The binder covers a patch of helices and loops on an NADPH-dependent FMN reductase-like domain-containing protein from Pseudoxanthomonas. This surface mixes a tryptophan and other nonpolar side chains with several arginines, and the starting design, a 65-residue minibinder, meets it with two helices, their connecting loop and a C-terminal tail.

Target sequence: MTMRILAVSGSSRHDSFNSRLLQAAANCIDENAEVQQAPALASLPHFNEDEEPAMLQSASVRAWIDAVTSSDALMIATPEYNQSIPGMLKNALDWLSRTPQTRQLEGKPVALMGATVGPWGTRLAQAHLRHVLGVIGMQVVGRPLYLAHAGSRHDADSGQWDAPLQAQVAQWSADLLTAIAR

Starting binder: MSKKEKLKARKLAFQAEMQAAFLALAAAGMVDPDLVEEILEEVRENVQESLDSEDENDESFFIDN

Backbone model:
């Protein structure tokens, strides 16, 4: 059976460092696993308990919940805004806990990465994200990837990350595959 | 306090806040305590490098996109 990994970008920005990082991780996944891109999180309605019954039937919310629950694992690349995760990503996670299907999330492996231009590489955003994912019941696996000073790690001419970072991404991806197989 | 002393105090408070966040995760069983100690050593090194650099205009220290 082919393992299915859902790639989730917490950024809607085109060609962000986080999107490039997520692509590099997807490129490290071997032929025994398949990486599916998550539906656009910006298309999700703002979570509102009054609208929950109707919006759980909406195409965007259904596509998101089904993508997560049908995957064997998630990889999430998140930016850091105000020392936390983007509101859009938090909103997507809020929808995940609202359906009986969320029982399928218990123990689901999630690997975390993130990039910033400064020194922290999303350390605080990932700390907040671990808490939210843990409350939902998912299992964060592997060593986190914190890409600090991302602008100095990327070669504009080749479009590639430097060799040490590429090796780190490869190990990060391998650890996720190992966690799924356990 | 001088502007320089206030900035140093803010950076040390930020370090303490990061430490508290990761220790709480470990206490909740959401991250391995040994991994938290590795992360916090990196945090302390980063804060110390920032204090040593004398760059008072590093806008990315507190809000790092």
């Amino acid at each position: 059976m082919t393992m299915r990994i859902l790639a989730v970008s917490g950024s809607s920005r085109h060609d962000s460092f986080n999107s490039r990082l997520l692509q590099a991780a997807a490129n490290c996944i071997d032929e025994n696993a398949e990486v599916q891109q998550a539906p656009a999180l910006a298309s999700l309605p703002h979570f509102n308990e009054d609208e929950e019954p109707a919006m759980l039937q909406s195409a965007s919310v259904r596509a998101w919940i089904d993508a997560v629950t049908s995957s064997d694992a998630l990889m999430i690349a998140t930016p850091e805004y105000n020392q936390s995760i983007p509101g859009m990503l938090k909103n997507a996670l809020d929808w995940l806990s609202r359906t009986p299907q969320t029982r399928q999330l218990e123990g689901k492996p999630v690997a975390l990465m993130g990039a910033t231009v400064g020194p922290w590489g999303t350390r605080l955003a990932q700390a907040h994200l671990r808490h939210v994912l843990g409350v939902i019941g998912m299992q964060v696996v592997g060593r986190p990837l914190y890409l600090a000073h991302a602008g100095s790690r990327h070669d504009a001419d080749s479009g590639q990350w430097d060799a040490p970072l590429q090796a780190q991404v490869a190990q990060w991806s391998a650890d996720l595959l190992t966690a799924i197989a356990r | 306090m001088s502007k320089k002393e206030k900035l140093k105090a803010r950076k040390l408070a930020f370090q303490a806040e990061m430490q508290a966040a990761f220790l709480a995760l470990a206490a909740a069983g959401m991250v391995d305590p040994d991994l938290v100690e590795e992360i916090l050593e990196e945090v302390r090194e980063n804060v110390q490098e920032s204090l040593d650099s004398e760059d008072e205009n590093d806008e990315s220290f507190f809000i790092d996109n």

All structures and outcomes here are computed predictions, and none has been confirmed by experiment. Each mutant is made from, and compared with, the incumbent, the best design up to that point.

With histidine in place of Phe14, the binder may well bind the target more avidly. In the first helix, phenylalanine rests against the target's Gln83, Trp120 and Leu124, whereas histidine touches only Trp120. The pose shifts, bringing binder Gln15 onto that tryptophan and binder Ala21 and Phe22 onto the leucine, so the gain may come from reseating the helix. This mutant becomes the incumbent.

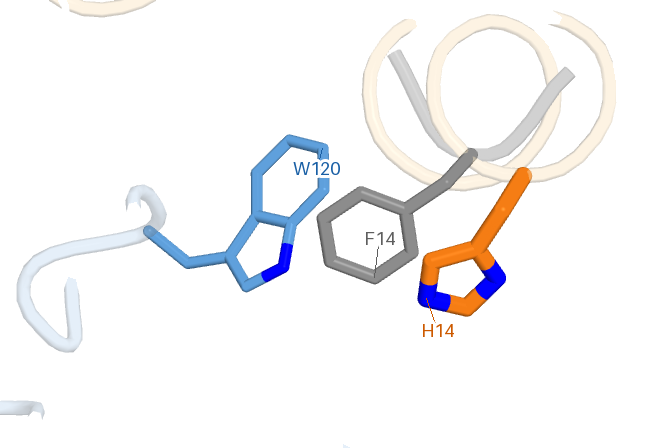
Histidine (orange) in place of Phe14 (gray) beside target Trp120 (blue), with the old binder laid onto the new pose. The close-ups each come from a single predicted structure, whose polar contacts are dashed; the description keeps to bonds found in a majority of the models.

Predicted binding with aspartate in place of Ile39 resembles that of the incumbent. This second-helix position gives up contact with target Tyr146 and gains a salt bridge to target Arg123, plausibly an even trade. Isoleucine stays.

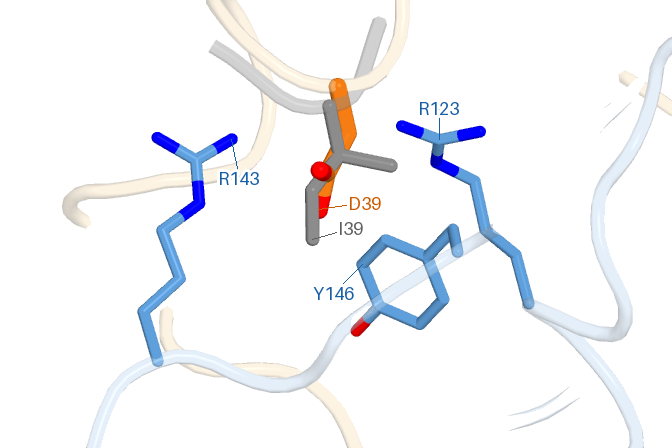
Aspartate in place of Ile39, with target Arg123, Arg143 and Tyr146.

Combining asparagine in place of Gln15, lysine in place of Ile63 and aspartate in place of Asn65 is likely an improvement. Binder Asn15 hydrogen-bonds to target Trp120, where glutamine only packed. Position 63, previously without a lasting contact, now meets target Val117 and pairs backbones with target Gly118. Binder Asp65 exchanges asparagine's contact with that valine for a salt bridge to target Arg13 and hydrogen bonds to the target's Ser11, Ser16, Asn18 and Phe17 backbone. Such a cluster of donors suits a carboxylate, although no substitution is isolated here. All three are carried forward.

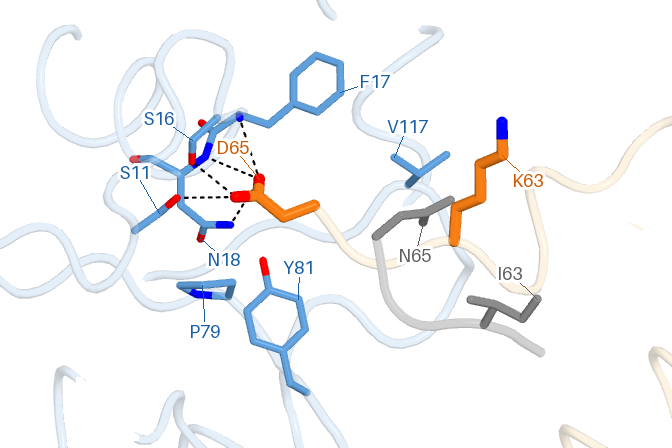
Aspartate in place of Asn65 and lysine in place of Ile63, with target Ser11, Ser16, Phe17, Asn18 and Val117.

In this binder, threonine in place of Leu25 is predicted to reduce binding. Leucine lies against the target's Leu124, Ala127 and His128, which threonine scarcely reaches. Threonine also branches close to the backbone, which may sit badly in the first helix. Leucine is kept.

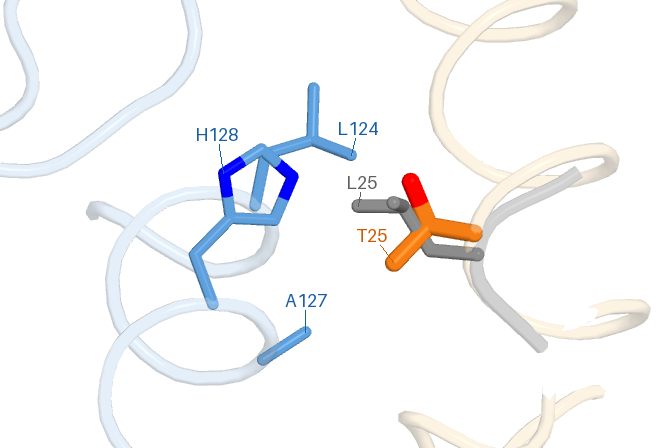
Threonine in place of Leu25, with target Leu124, Ala127 and His128.

For modelled binding, leucine in place of Ala21, tyrosine in place of Met30 and glutamate in place of Asp32 are together highly detrimental. Leucine presses on target Gln83 and Leu124, which alanine only grazes, and glutamate gains a salt bridge to target Arg130. Tyrosine hydrogen-bonds to target His131 but loses methionine's contact with target His128 and its backbone bond to the arginine. Binder Leu25 also leaves target Leu124, perhaps crowded out. The incumbent stands.

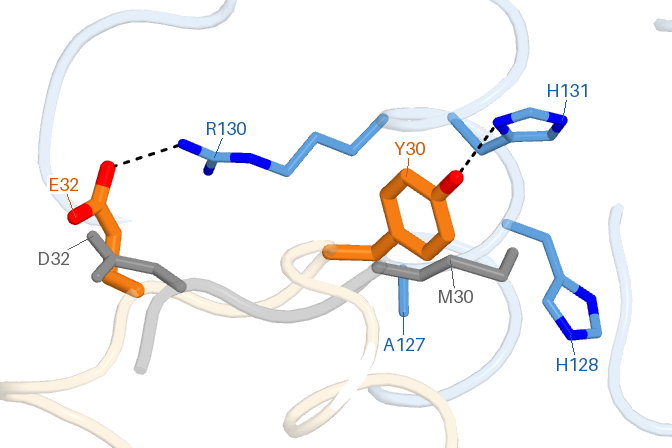
Tyrosine in place of Met30 and glutamate in place of Asp32, with target Ala127, His128, Arg130 and His131.

When you put asparagine in place of Glu38, predicted affinity holds. Target Arg143 loses its salt bridges to both Glu38 and Glu42 of the binder's second helix, suggesting that these pairs add little, as is common for charges exposed to water. Glutamate remains.

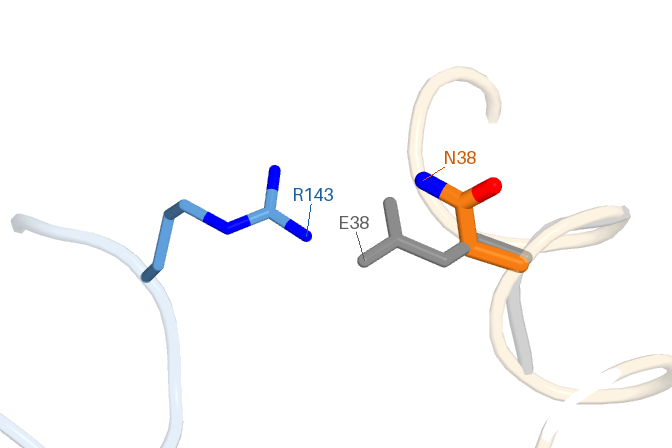
Asparagine in place of Glu38, with target Arg143.

With leucine in place of Ile39, the binder may well bind just as before. Leucine keeps the contact with target Tyr146, while a backbone hydrogen bond replaces the packing against target Arg123. Either isomer seems to fit, and the incumbent is unchanged.

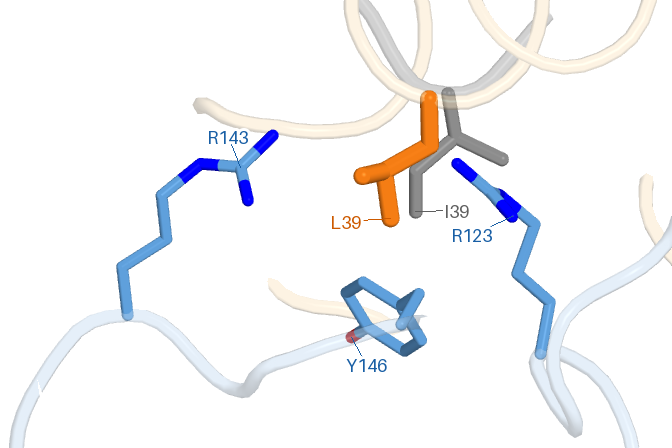
Leucine in place of Ile39, with target Arg123, Arg143 and Tyr146.

Computed binding with histidine in place of Asn15, leucine in place of Gln19 and isoleucine in place of Lys63 trails the incumbent's by a wide margin. Both first-helix positions keep their contacts with target Trp120. The tail, however, loses backbone bonds to target Gly118 and Val117, and binder Asp64 approaches the like-charged target Glu80. A displaced tail is a plausible cause, and the set is dropped.

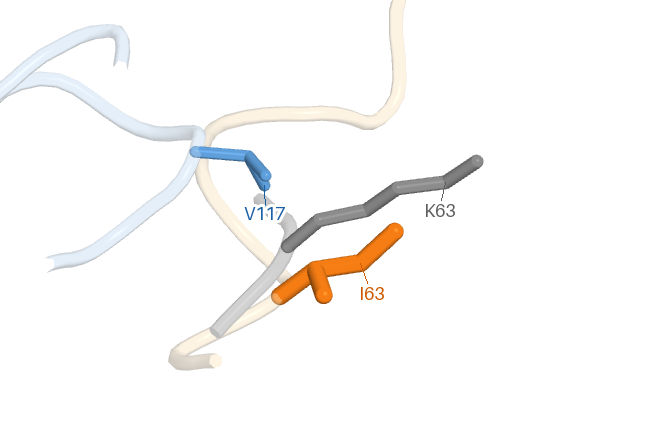
Isoleucine in place of Lys63, with target Val117.

Introducing phenylalanine in place of Leu35, isoleucine in place of Glu38 and phenylalanine in place of Glu42 is likely a major setback. In the incumbent, the leucine touches target Pro144 and the glutamates pair with target Arg123 and Arg143. Nonpolar replacements cannot balance those charges, but the mutant cannot be placed reliably on the target, so its contacts are unknown. It is discarded.

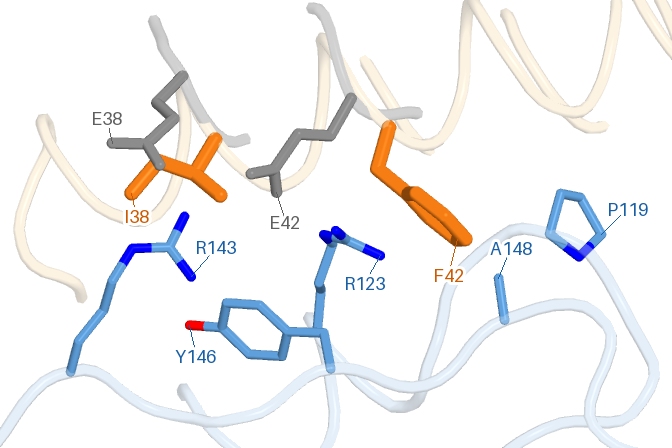
Phenylalanine in place of Glu42 and isoleucine in place of Glu38, laid onto the earlier pose near target Arg123, Arg143 and Tyr146.

In this binder, glutamate in place of Asp32, asparagine in place of Glu38 and valine in place of Asn46 are expected to reduce binding. A salt bridge to target Arg130 appears and one to target Arg143 disappears. Valine still touches target Pro119 and His149 but lacks the hydrogen bonds that binder Asn46 makes to them. Since the substitution at 38 is neutral alone, those missing bonds are a reasonable suspect. None of the three is kept.

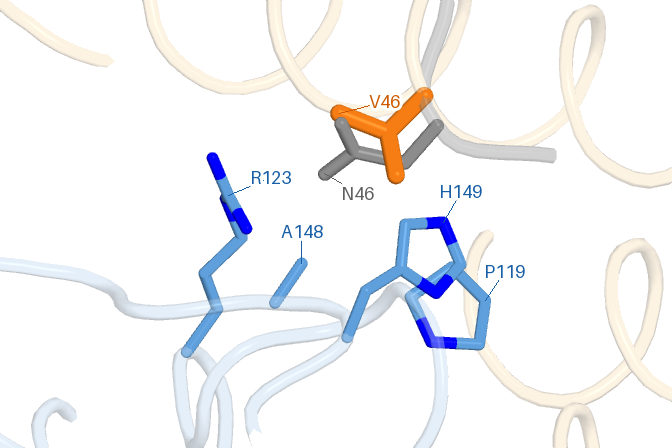
Valine in place of Asn46, with target Pro119, Arg123, Ala148 and His149.

For predicted binding, histidine in place of Asn15, methionine in place of Phe61 and isoleucine in place of Lys63 are jointly detrimental. Histidine preserves the hydrogen bond to target Trp120, but methionine loses phenylalanine's hold on target Pro119. The tail swaps backbone bonds with the target's Val117 and Gly118 for bonds with its Glu80 and Asn82, apparently a poorer arrangement. The incumbent stays.

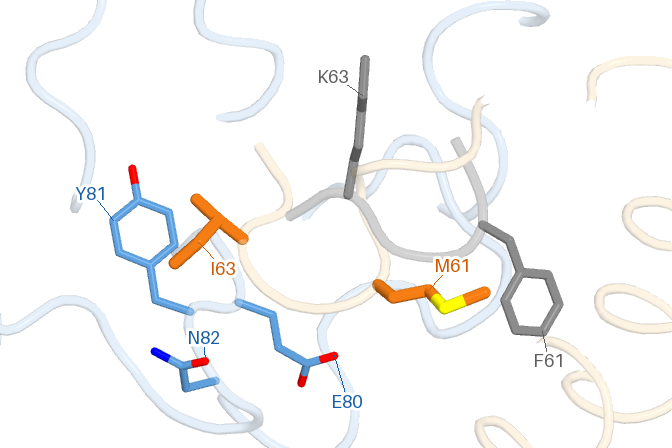
Isoleucine in place of Lys63 and methionine in place of Phe61 near target Glu80, Tyr81 and Asn82, with the old binder laid onto the new pose.

When you put glutamate in place of Phe22, tyrosine in place of Phe61 and proline in place of Asp64, predicted affinity falls steeply. No trustworthy pose emerges, leaving only the old contacts as clues. Glutamate puts a charge where a ring covered target Trp120 and Leu124, while proline constrains a backbone that paired with target Val117. Tyrosine adds a hydroxyl to the ring that met target Pro119. All are dropped.

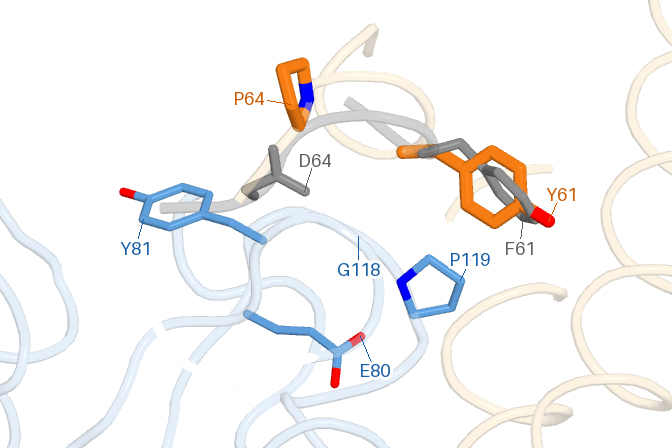
Proline in place of Asp64 and tyrosine in place of Phe61, laid onto the earlier pose near target Glu80, Tyr81, Gly118 and Pro119.

With phenylalanine in place of Glu17, leucine in place of Ala21 and valine in place of Ile39, the binder may well bind far less avidly. Position 17 still only brushes target Gln83, leucine settles against that residue and target Leu124, and valine falls short of target Tyr146. These modest contact changes do not explain so large a loss. The incumbent is retained.

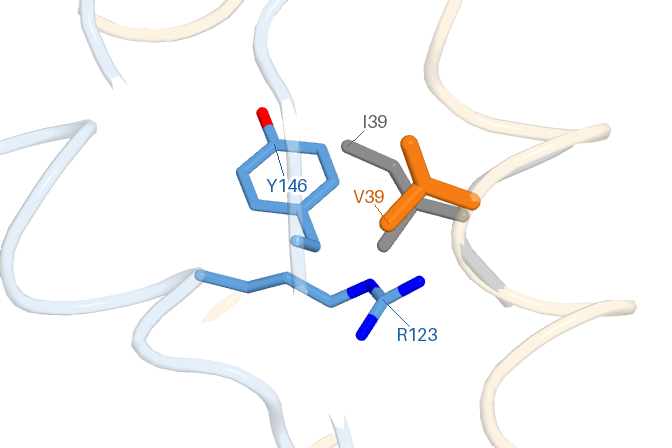
Valine in place of Ile39, with target Arg123 and Tyr146.

Modelled binding with tyrosine in place of Asp64 trails that of the incumbent. Tyrosine still meets target Tyr81 and adds a hydrogen bond to target Asn82, but the tail loses bonds to the target's Val117, Gly118, Ser11 and Asn18. The larger ring probably pulls its neighbours out of position, and aspartate stays.

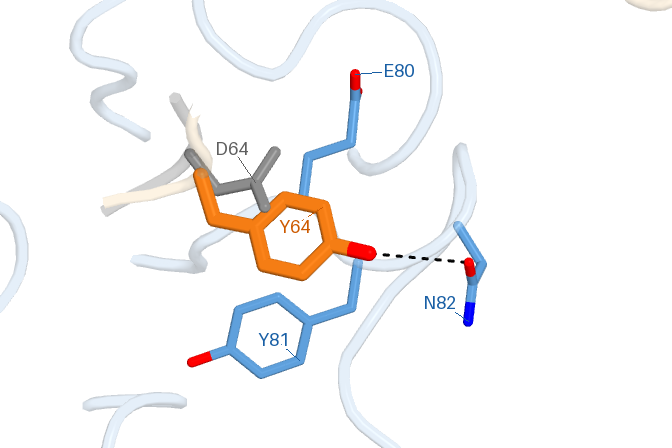
Tyrosine in place of Asp64, with target Glu80, Tyr81 and Asn82.

Glutamate in place of Asp32 is likely a wash, and is not adopted. The longer side chain reaches from the connecting loop to form a salt bridge with target Arg130, which aspartate hardly touches, yet brings no evident benefit. The earlier losses involving this substitution therefore probably arise from its companions.

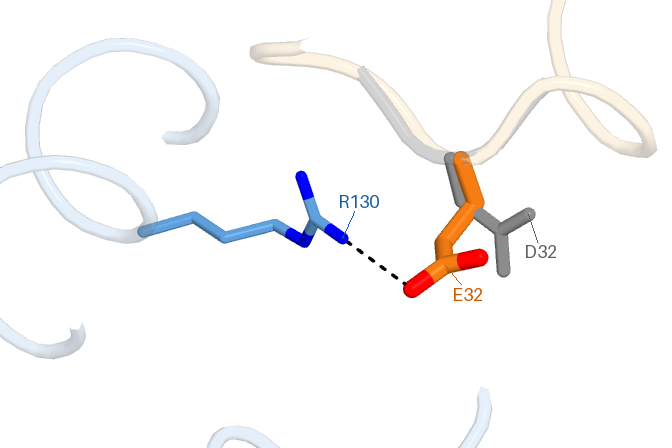
Glutamate in place of Asp32, with target Arg130.

In this binder, threonine in place of Glu38 does not appreciably alter predicted binding. As with asparagine, both salt bridges to target Arg143 vanish, reinforcing the inference that they are dispensable. The incumbent carries on.

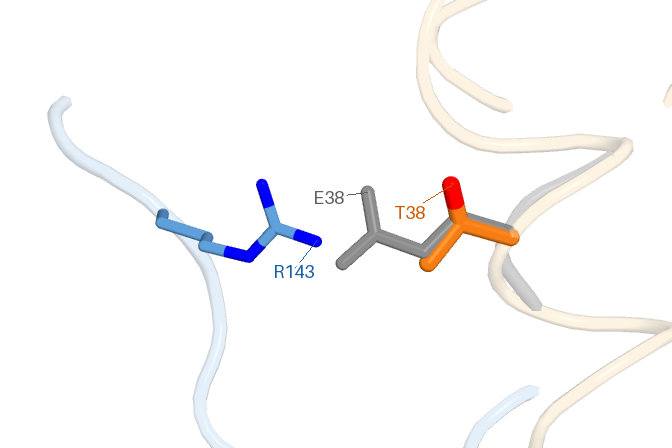
Threonine in place of Glu38, with target Arg143.

For computed binding, valine in place of Ala21, alanine in place of Glu49 and aspartate in place of Lys63 are together strongly detrimental. Valine gains contact with target Leu124, while alanine largely lets go of target His149. The tail loses backbone bonds to target Val117 and Gly118, and binder Asp65 slips from target Ser16 and Phe17. Any of these changes could contribute, and none is kept.

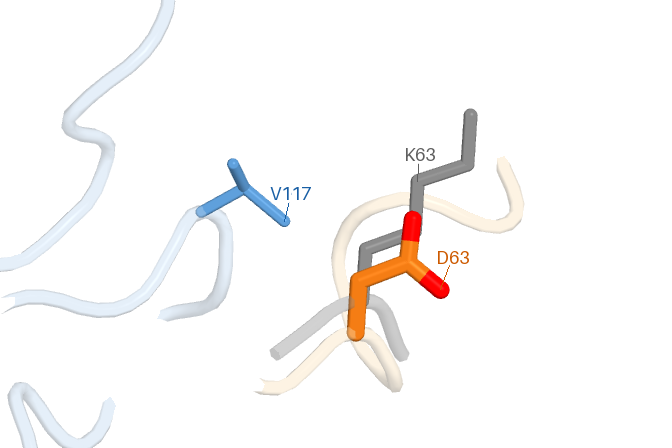
Aspartate in place of Lys63, with target Val117.

When you put asparagine in place of Leu25, predicted affinity holds, and leucine stays. Asparagine keeps the contact with target Ala127 but not those with target Leu124 and His128. Full nonpolar coverage thus seems unnecessary here, and threonine's penalty may reflect its branching or its weak contact with that alanine.

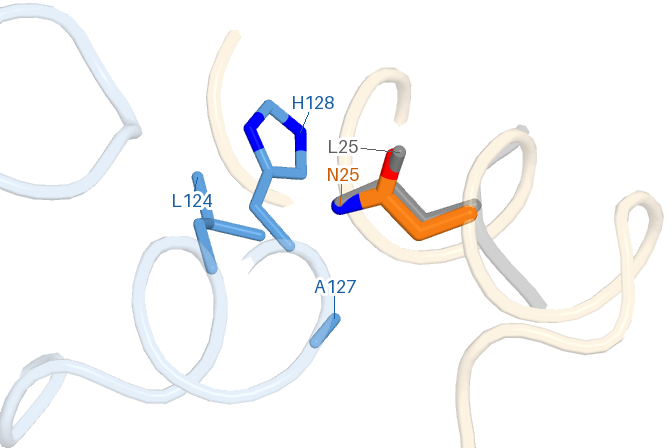
Asparagine in place of Leu25, with target Leu124, Ala127 and His128.

The best design is the third mutant, which is predicted to bind far better than the start. It carries histidine in place of Phe14, asparagine in place of Gln15, lysine in place of Ile63 and aspartate in place of Asn65.

Final binder: MSKKEKLKARKLAHNAEMQAAFLALAAAGMVDPDLVEEILEEVRENVQESLDSEDENDESFFKDD

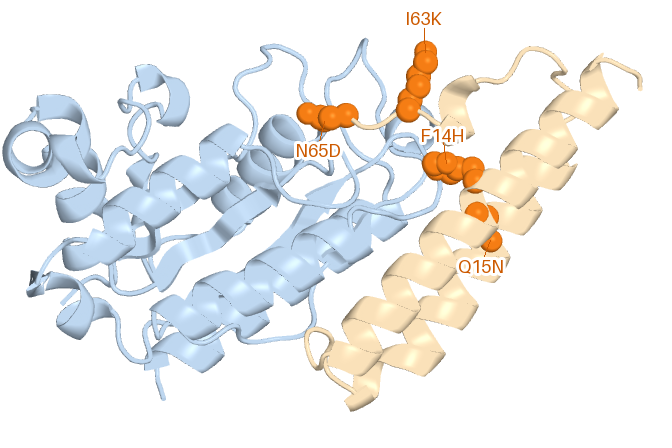
The final complex, with the target pale blue, the binder pale orange and the side chains that differ from the start as orange spheres.

The predictions favor a binder that surrounds target Trp120 and Leu124 with nonpolar side chains, here Met18, Phe22 and Val43, and offers hydrogen-bonding groups at positions 15 and 46. Histidine is preferred to phenylalanine at 14, although it makes no steady contact in the final pose. In the favored tail, binder Lys63 and Asp64 pair backbones with target Gly118 and Val117, and a carboxylate at 65 sits among the donors around target Arg13. Much of this rests on contacts and combined substitutions, so individual contributions remain uncertain.

The predictions tolerate asparagine at binder position 25, glutamate at 32, asparagine or threonine at 38, and leucine or aspartate at 39. They argue against threonine at 25, tyrosine at 64 and combinations that unseat the tail. Mutants that enlarge binder Ala21, put a charge at 22, or make 42 or 46 nonpolar also fare poorly, though always alongside other substitutions.